# Fitting a nanobody to the ribonuclease P protein

The surface this nanobody covers is a patch of β-strands with a helix and loops at its edges, where hydrophobic side chains lie among arginines and lysines. It belongs to the protein component of ribonuclease P from Pseudomonadota.

Target sequence: MPGPAADAQTGHRPQGFPIRLRLTRAADFEAVFKQGRRSADRLFTVLYRPSGFEHSRLGMTTSAKRLRTAVARNRVRRQVRESFRQGGIRDLGLDIVVLVRETAATATNADIRSSLAGHWRRLQRDMLPQS

Starting nanobody: DVQLVESGGGLVQPGGSLRLSCAYSGSITNFDFIDWYRQAPGKERELVAGIAMVDSEYADSTNYADSVKGRFTISRDSAKNTVYLQMNSLKPEDTAVYYCNAMRFYGIKYYDYWGQGTQVTVSS

Modelled complex:
Amino acid sequence: MPGPAADAQTGHRPQGFPIRLRLTRAADFEAVFKQGRRSADRLFTVLYRPSGFEHSRLGMTTSAKRLRTAVARNRVRRQVRESFRQGGIRDLGLDIVVLVRETAATATNADIRSSLAGHWRRLQRDMLPQS
Amino acid sequence: DVQLVESGGGLVQPGGSLRLSCAYSGSITNFDFIDWYRQAPGKERELVAGIAMVDSEYADSTNYADSVKGRFTISRDSAKNTVYLQMNSLKPEDTAVYYCNAMRFYGIKYYDYWGQGTQVTVSS
Repeated sequence: MPGPAADAQTGHRPQGFPIRLRLTRAADFEAVFKQGRRSADRLFTVLYRPSGFEHSRLGMTTSAKRLRTAVARNRVRRQVRESFRQGGIRDLGLDIVVLVRETAATATNADIRSSLAGHWRRLQRDMLPQS
Repeated sequence: DVQLVESGGGLVQPGGSLRLSCAYSGSITNFDFIDWYRQAPGKERELVAGIAMVDSEYADSTNYADSVKGRFTISRDSAKNTVYLQMNSLKPEDTAVYYCNAMRFYGIKYYDYWGQGTQVTVSS
């Protein structure tokens, strides 16, 4: 595991989520917040803008008023990461911030996957040339 | 404390119009986004329209669900701490409880707030 040892504790981190695919810096989040387009539903708000790379980067954030358990938050974050990996979005060259809404903490995994798939389809449609 | 109060709902005939208001007040009033959502009986809550509350920082100042584009218009009056949803050419499928949602970013986190909702019923 060359480079960062960030995955040593998890061992389960998907191959497609190394640190270069993550947004972690406040400045990168701010750029997406200020200049991004939006896709929203009751579970997630997804903000996105061109990354300047061939690959996409994923950031996640939750409400500052967070009252749900850490277990529930970690479940939703895992579902977002898995969906990002599988959703055909990794190579669209987007910086993406997923705002996890409070309602997502009590949603089923099926609802979460369905919502995220819908968001990814919308992002894909927005970034494709008109035919 | 932050308060969002929706008003302007009611009963209207198909083809009619209503204007909803979302009045916001409290310890925070400089929101980044204010959006309208709606929830019909037996359906999930869905985004209807959204507006950026600060000039020219966001790529799109307004956005609309495909089902309402061309019929609904979102606008803001920051002097009155109010966001409006003008709903024209109303259809029975627009029947729902309409909720206002306000969002503010803090660093890499955000806060959001919901109103209690206002009923819109479109029926002949």

All structures and binding effects here are computed, not measured. Numbering runs sequentially along each chain rather than by an antibody scheme, and residues belong to the binder unless marked as the target's. Each variant is made from the incumbent, the best design so far, and compared with it.

## 1. G50N/I108Y

Gly50 in CDR2 grazes target Arg38. Ile108 in CDR3 rests on target Ala26 and Phe29, its backbone hydrogen-bonded to target Thr61. Would G50N/I108Y outcompete the incumbent?

No, it is predicted to lose. Asn50 meets target Arg38, and Tyr108 adds hydrogen bonds to the target backbone. However, Phe105 leaves target Leu47 and Asp60 loses its salt bridge to target Arg37, so the added bulk may disturb the fit elsewhere.

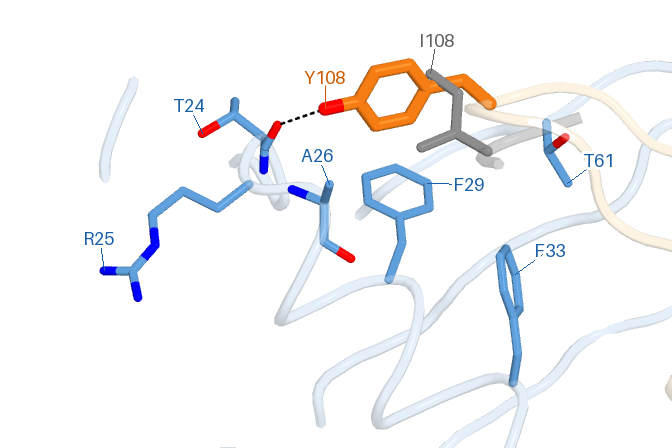
I108Y, with the old side chain gray, the new one orange, and target residues including Ala26 and Phe29 blue. Throughout, dashed lines are the polar contacts of just the one model drawn; the text follows the consensus of the predictions, so the two can differ.

## 2. F105L/Y110L

In CDR3, Phe105 contacts target Phe33, Leu47 and Leu99. Tyr110 lies against target Thr61, Thr62, Ser63 and Leu99 and hydrogen-bonds to the backbone of target Val100. Does F105L/Y110L hold the target more firmly?

No, less firmly, by prediction. Leu105 keeps only target Phe33, while Leu110 sits on target Phe33 and Leu99 without the bond to target Val100. Leucine probably cannot replace tyrosine's reach and hydroxyl, though neither mutation is isolated.

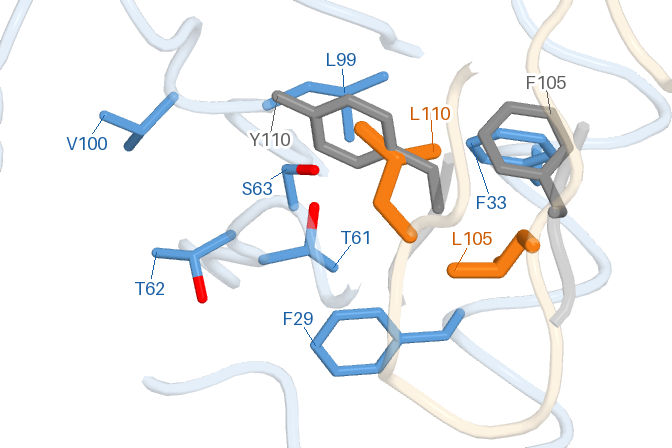
F105L/Y110L beside target Phe33, Thr61, Leu99 and Val100.

## 3. A59T/F105Y/D112Q

Ala59 skims target residues 35–37, Phe105 occupies the hydrophobic patch, and Asp112 forms a salt bridge with target Arg101. Does A59T/F105Y/D112Q make a weaker binder?

Yes, a far weaker one is predicted, with no reliable bound structure. Burying a hydroxyl or removing a charge partner could each be costly.

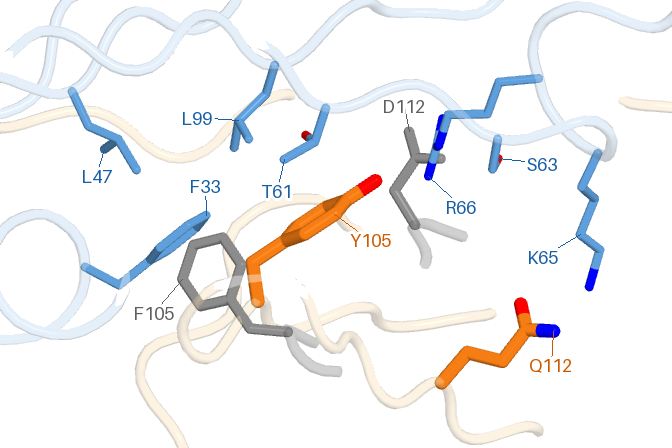
F105Y/D112Q near target Phe33, Leu47, Lys65 and Leu99.

## 4. G107Y/Y110V

Gly107 brushes target Phe33, and Tyr110 runs along target residues 61–64. Should we worry that G107Y/Y110V might wreck binding?

Yes, predicted binding worsens sharply, and the nanobody cannot be placed with confidence. Valine may leave a gap, while a ring replacing glycine may crowd the loop.

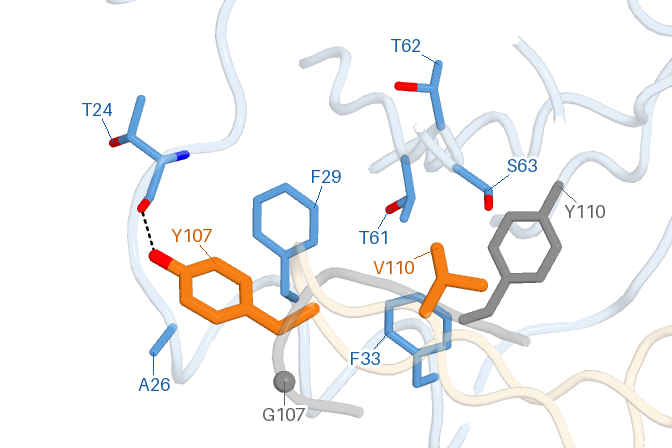
G107Y/Y110V with target Phe29, Phe33, Thr61 and Ser63.

## 5. G50A/N101Y/Y113K

Asn101 hydrogen-bonds to target Arg101, while Gly50 and Tyr113 lightly touch target Arg38 and Lys65, respectively. Does G50A/N101Y/Y113K leave binding unchanged?

No, computed binding falls steeply, and no dependable complex emerges. Tyrosine may be too large for position 101, and Lys113 would bring positive charge to an already basic surface.

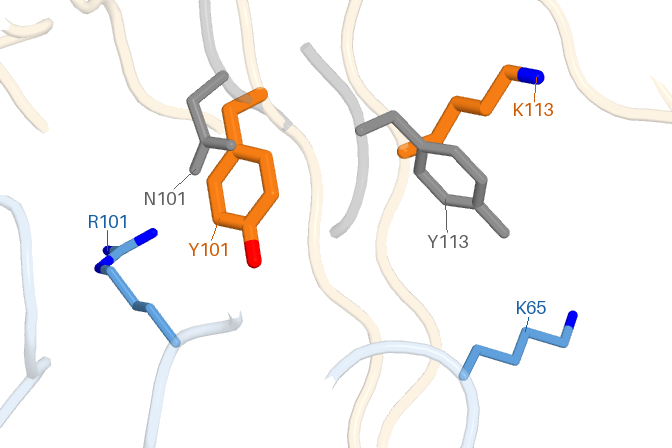
N101Y/Y113K beside target Lys65 and Arg101.

## 6. F33K/M103L/Y110F

The binder's Phe33, in CDR1, lies against target Arg38. Met103 and Tyr110 both touch target Leu99. Would F33K/M103L/Y110F beat the incumbent to the target?

No, it is expected to lose by a wide margin, and its placement is uncertain. Lys33 could repel target Arg38, and Phe110 lacks a hydroxyl for hydrogen bonding, but these effects cannot be separated.

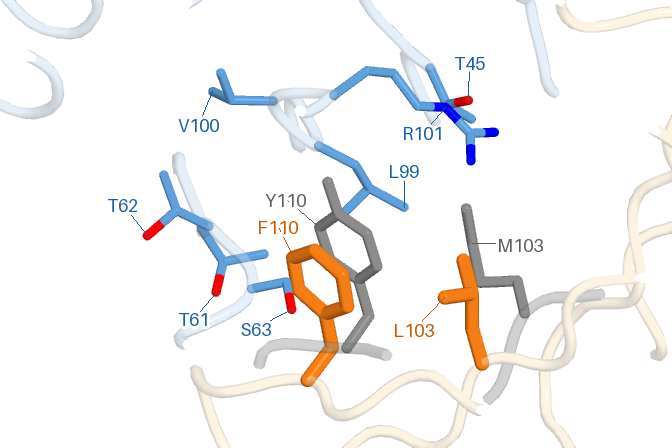
M103L/Y110F near target Thr61, Leu99, Val100 and Arg101.

## 7. G107W/Y110S/Y113Q

Gly107 and Tyr113 make glancing contact with target Phe33 and Lys65, respectively, while Tyr110 spans target Thr61 and Leu99. Is the target bound more firmly with G107W/Y110S/Y113Q?

No, the modelled hold is much looser, with no convincing binding geometry. As in variant 4, adding bulk at 107 while removing it at 110 may spoil the shape of CDR3.

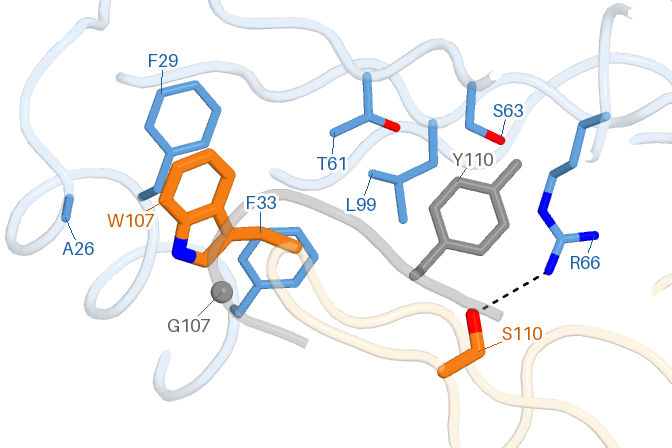
G107W/Y110S with target Phe29, Phe33, Thr61 and Leu99.

## 8. E57Q/Y110R/Y111M

Glu57 has no steady partner, Tyr110 contacts target Leu99 and residues 61–64, and Tyr111 leans on target Ala64. Might E57Q/Y110R/Y111M weaken the binder?

Yes, greatly, according to the prediction, which yields no trustworthy pose. Arginine at 110 seems ill suited to a partly hydrophobic site near target Arg101.

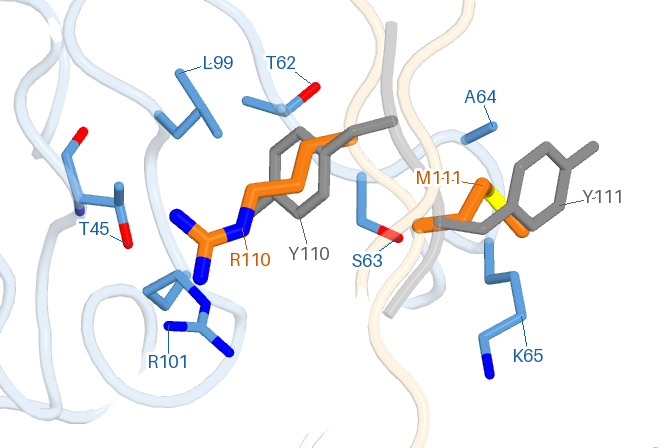
Y110R/Y111M overlaid on the incumbent's pose, near target Ala64, Leu99 and Arg101.

## 9. G107L/Y110L/Y111F

Gly107 just reaches target Phe33, Tyr110 bonds to target Ser63, Ala64 and Val100, and Tyr111 covers target Ala64. Is G107L/Y110L/Y111F cause for concern?

Yes, binding is predicted to be far worse. Leu110 touches target Phe33 and Leu99 but makes none of those bonds, and neither Leu107 nor Phe111 finds a steady partner. Hydrophobicity alone appears insufficient here.

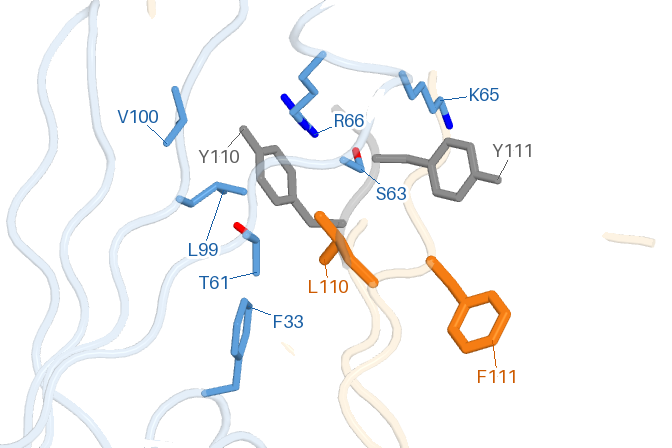
Y110L/Y111F beside target Phe33, Ser63, Leu99 and Val100.

## 10. Y58L/Y111S/D112E

Tyr58 has no lasting contact, and Tyr111 rests on target Ala64. Asp112 pairs with target Arg101 and bonds through its backbone to target Lys65. Does binding stay the same with Y58L/Y111S/D112E?

No, predicted binding goes down. Glu112 keeps the salt bridge but loses the backbone bond, and Ser111 hardly reaches target Ala64. Keeping the charge apparently does not make up for a looser fit.

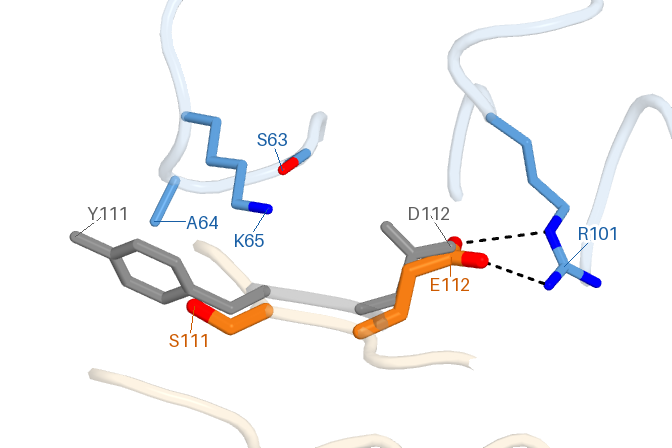
Y111S/D112E with target Ala64, Lys65 and Arg101.

## 11. D35S/A59S

Asp35 in CDR1 forms a salt bridge with target Arg38, and Ala59 sits loosely beside target residues 35–37. Would D35S/A59S win out over the incumbent?

No, it is predicted to fall far behind, with no well-defined complex. Removing the salt bridge is the likelier cause, although A59S could contribute.

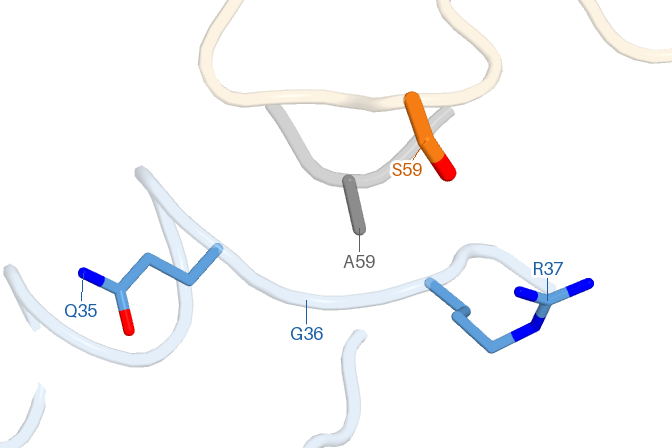
A59S overlaid on the incumbent's pose, beside target Gln35, Gly36 and Arg37.

## 12. M103I/K109R

In CDR3, Met103 touches target Leu99 and Lys109 lies against target Ala64. Does M103I/K109R leave the target more firmly bound?

Yes, more firmly in the model, and both mutations carry forward. Ile103 stays on target Leu99, while Arg109 hydrogen-bonds to target Thr62 and Ser63. Those bonds or the less flexible isoleucine could explain the gain. Asp60 loses its salt bridge to target Arg37, suggesting that this pair is dispensable.

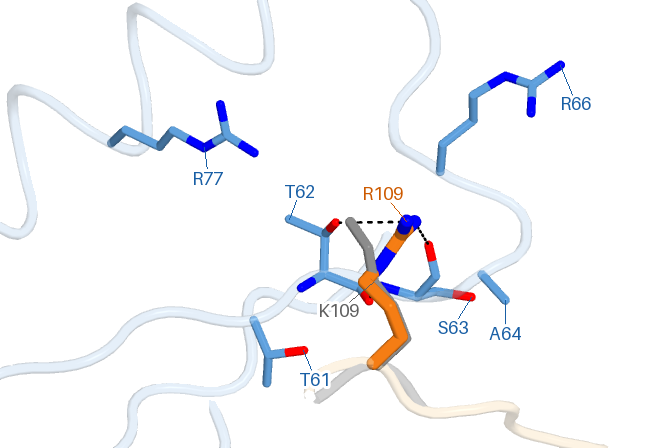
K109R near target Thr62, Ser63, Ala64 and Arg66.

## 13. A52N/S56N/F105L

In CDR2, Ala52 grazes target Arg38, and Ser56 grazes target Lys34 and Gln35. Phe105 covers target Phe33, Leu47 and Leu99. Is A52N/S56N/F105L a weaker binder?

No, it is predicted to be stronger and becomes the incumbent. Leu105 contacts the target helix at Phe29, Glu30 and Phe33, while both asparagines touch only lightly. Binder Asp32 and Phe33 now meet target Phe33, and Val54 meets target Lys34, although Arg109 loses its new bonds. Broader helix contact may be the benefit. F105L also appeared in losing variant 2, so the accompanying mutations seem to matter.

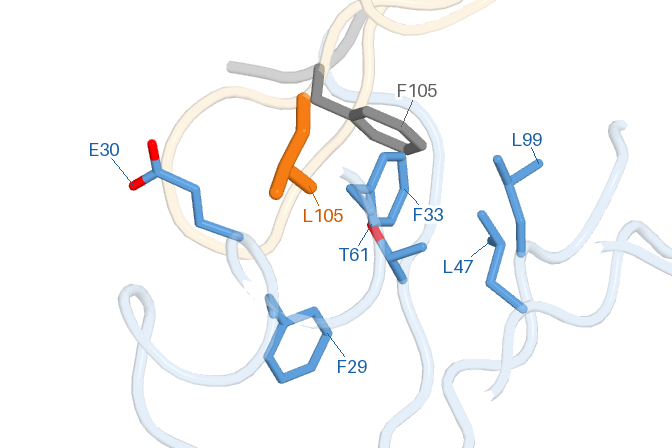
F105L among target Phe29, Glu30, Phe33, Leu47 and Leu99.

## 14. D55P/E57P/Y106G

Asp55 and Glu57 in CDR2 and Tyr106 in CDR3 all lack steady target contacts. Should we fear for binding with D55P/E57P/Y106G?

No, predicted binding improves, and this variant takes over as incumbent. The new residues touch the target faintly at most. Elsewhere, Tyr37 gains contacts with target Asp41 and Arg42, and Asn52 bonds to target Arg38, while binder Asp32 and Phe33 lose helix contacts. The effect looks indirect: prolines may stiffen CDR2, and glycine may let CDR3 settle differently.

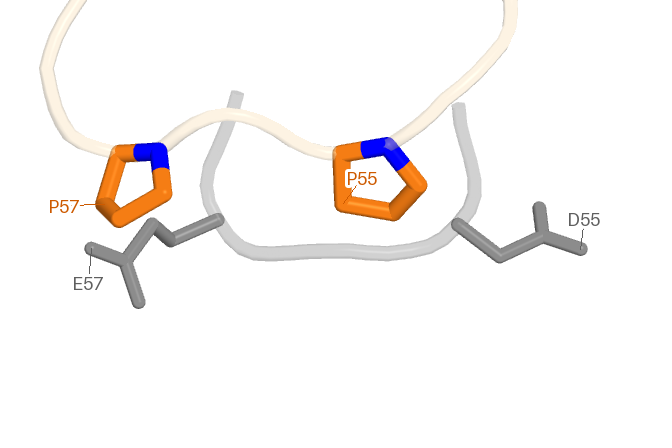
D55P/E57P, with the earlier binder overlaid on the variant's pose and no target residue near enough to draw.

## 15. D35N/R109K/Y113F

Asp35 pairs with target Arg38. Arg109 now contacts target Thr61 and Ala64, near target Arg66, and Tyr113 rests on target Lys65. Is binding unaffected by D35N/R109K/Y113F?

No, computed binding drops a long way. Asn35 offers a hydrogen bond in place of the salt bridge, Phe113 disengages, and the recent gains at Tyr37 and Asn52 vanish. Lys109 adds a bond to target Thr62 but approaches target Arg77. As in variant 11, the missing charge at 35 is a plausible cause.

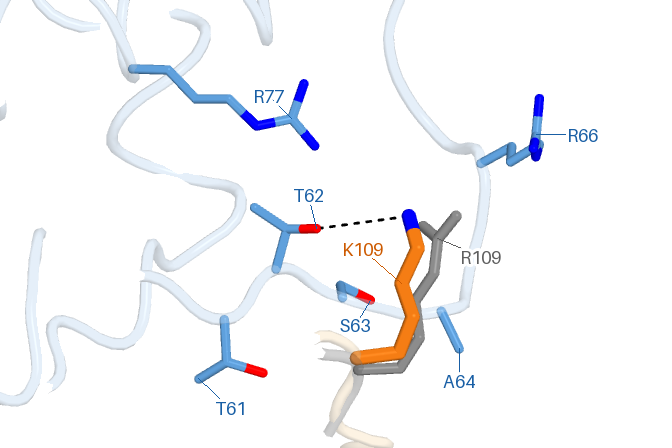
R109K beside target Thr61, Thr62, Arg66 and Arg77.

## 16. L105F/D112N

In the incumbent, Leu105 sits on target Phe33, Leu47 and Leu99, and Asp112 pairs with target Arg101. Would L105F/D112N outcompete it?

No, it is expected to lose. Phe105 touches the same three residues, while Asn112 trades the salt bridge for hydrogen bonds to target Arg101 and Glu102. Ile108 gains helix contacts, but Tyr37 and Gly107 each lose a hydrogen bond. Neutralizing position 112 may be the main cost, though the larger ring could share the blame.

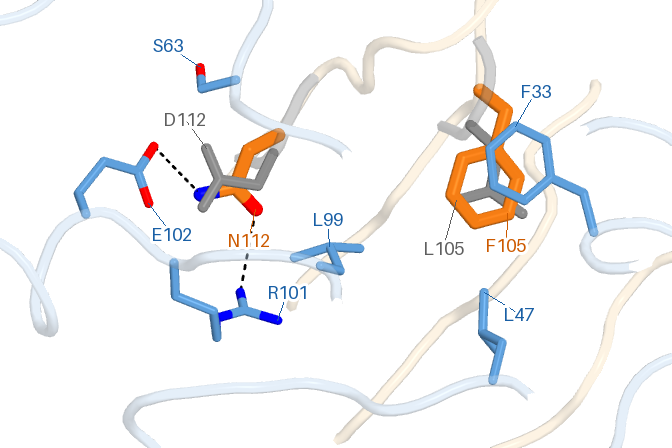
L105F/D112N with target Phe33, Leu47, Leu99, Arg101 and Glu102.

## Which design comes out ahead?

Variant 14 does, carrying A52N/D55P/S56N/E57P/M103I/F105L/Y106G/K109R. It is predicted to bind far better than the starting nanobody, with a confidently modelled interface.

Final sequence: DVQLVESGGGLVQPGGSLRLSCAYSGSITNFDFIDWYRQAPGKERELVAGINMVPNPYADSTNYADSVKGRFTISRDSAKNTVYLQMNSLKPEDTAVYYCNAIRLGGIRYYDYWGQGTQVTVSS

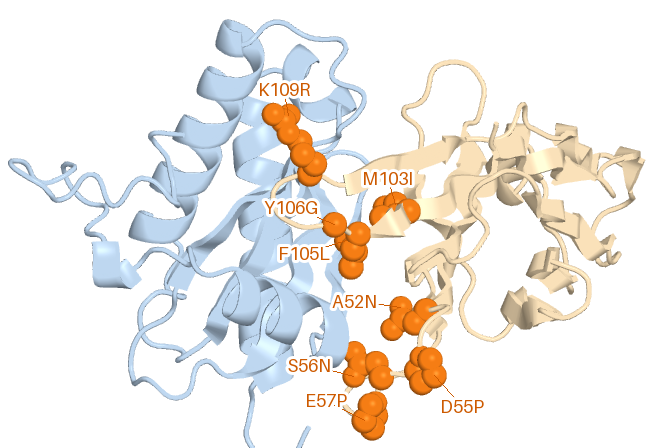
The final complex, with the target pale blue, the binder pale orange, and side chains that differ from the start as orange spheres.

## What does this target want from a binder?

Every variant combines mutations, so preferences at single positions are inferences. The predictions favor aspartates at 35 and 112, facing target Arg38 and Arg101, and tyrosine at 110, which combines packing with hydrogen bonds to the target backbone. Every variant that replaces one of these three loses.

They also favor hydrophobic side chains at 103 and 105, here isoleucine and leucine, over target Phe33, Leu47 and Leu99. Binder Phe33 and Asn52 surround target Arg38, Tyr37 and Asn101 bond to target Arg101, and Arg109 and Tyr111 cover target Ala64. Framework Glu44, never varied, pairs with target Arg42. Prolines at 55 and 57, together with glycine at 106, may help through loop shape.

The predictions argue against neutralizing either aspartate or replacing Tyr110. More tentatively, they disfavor new positive charge at 33 or 113 and bulk at 101 or 107, although 107 only ever changes alongside 110.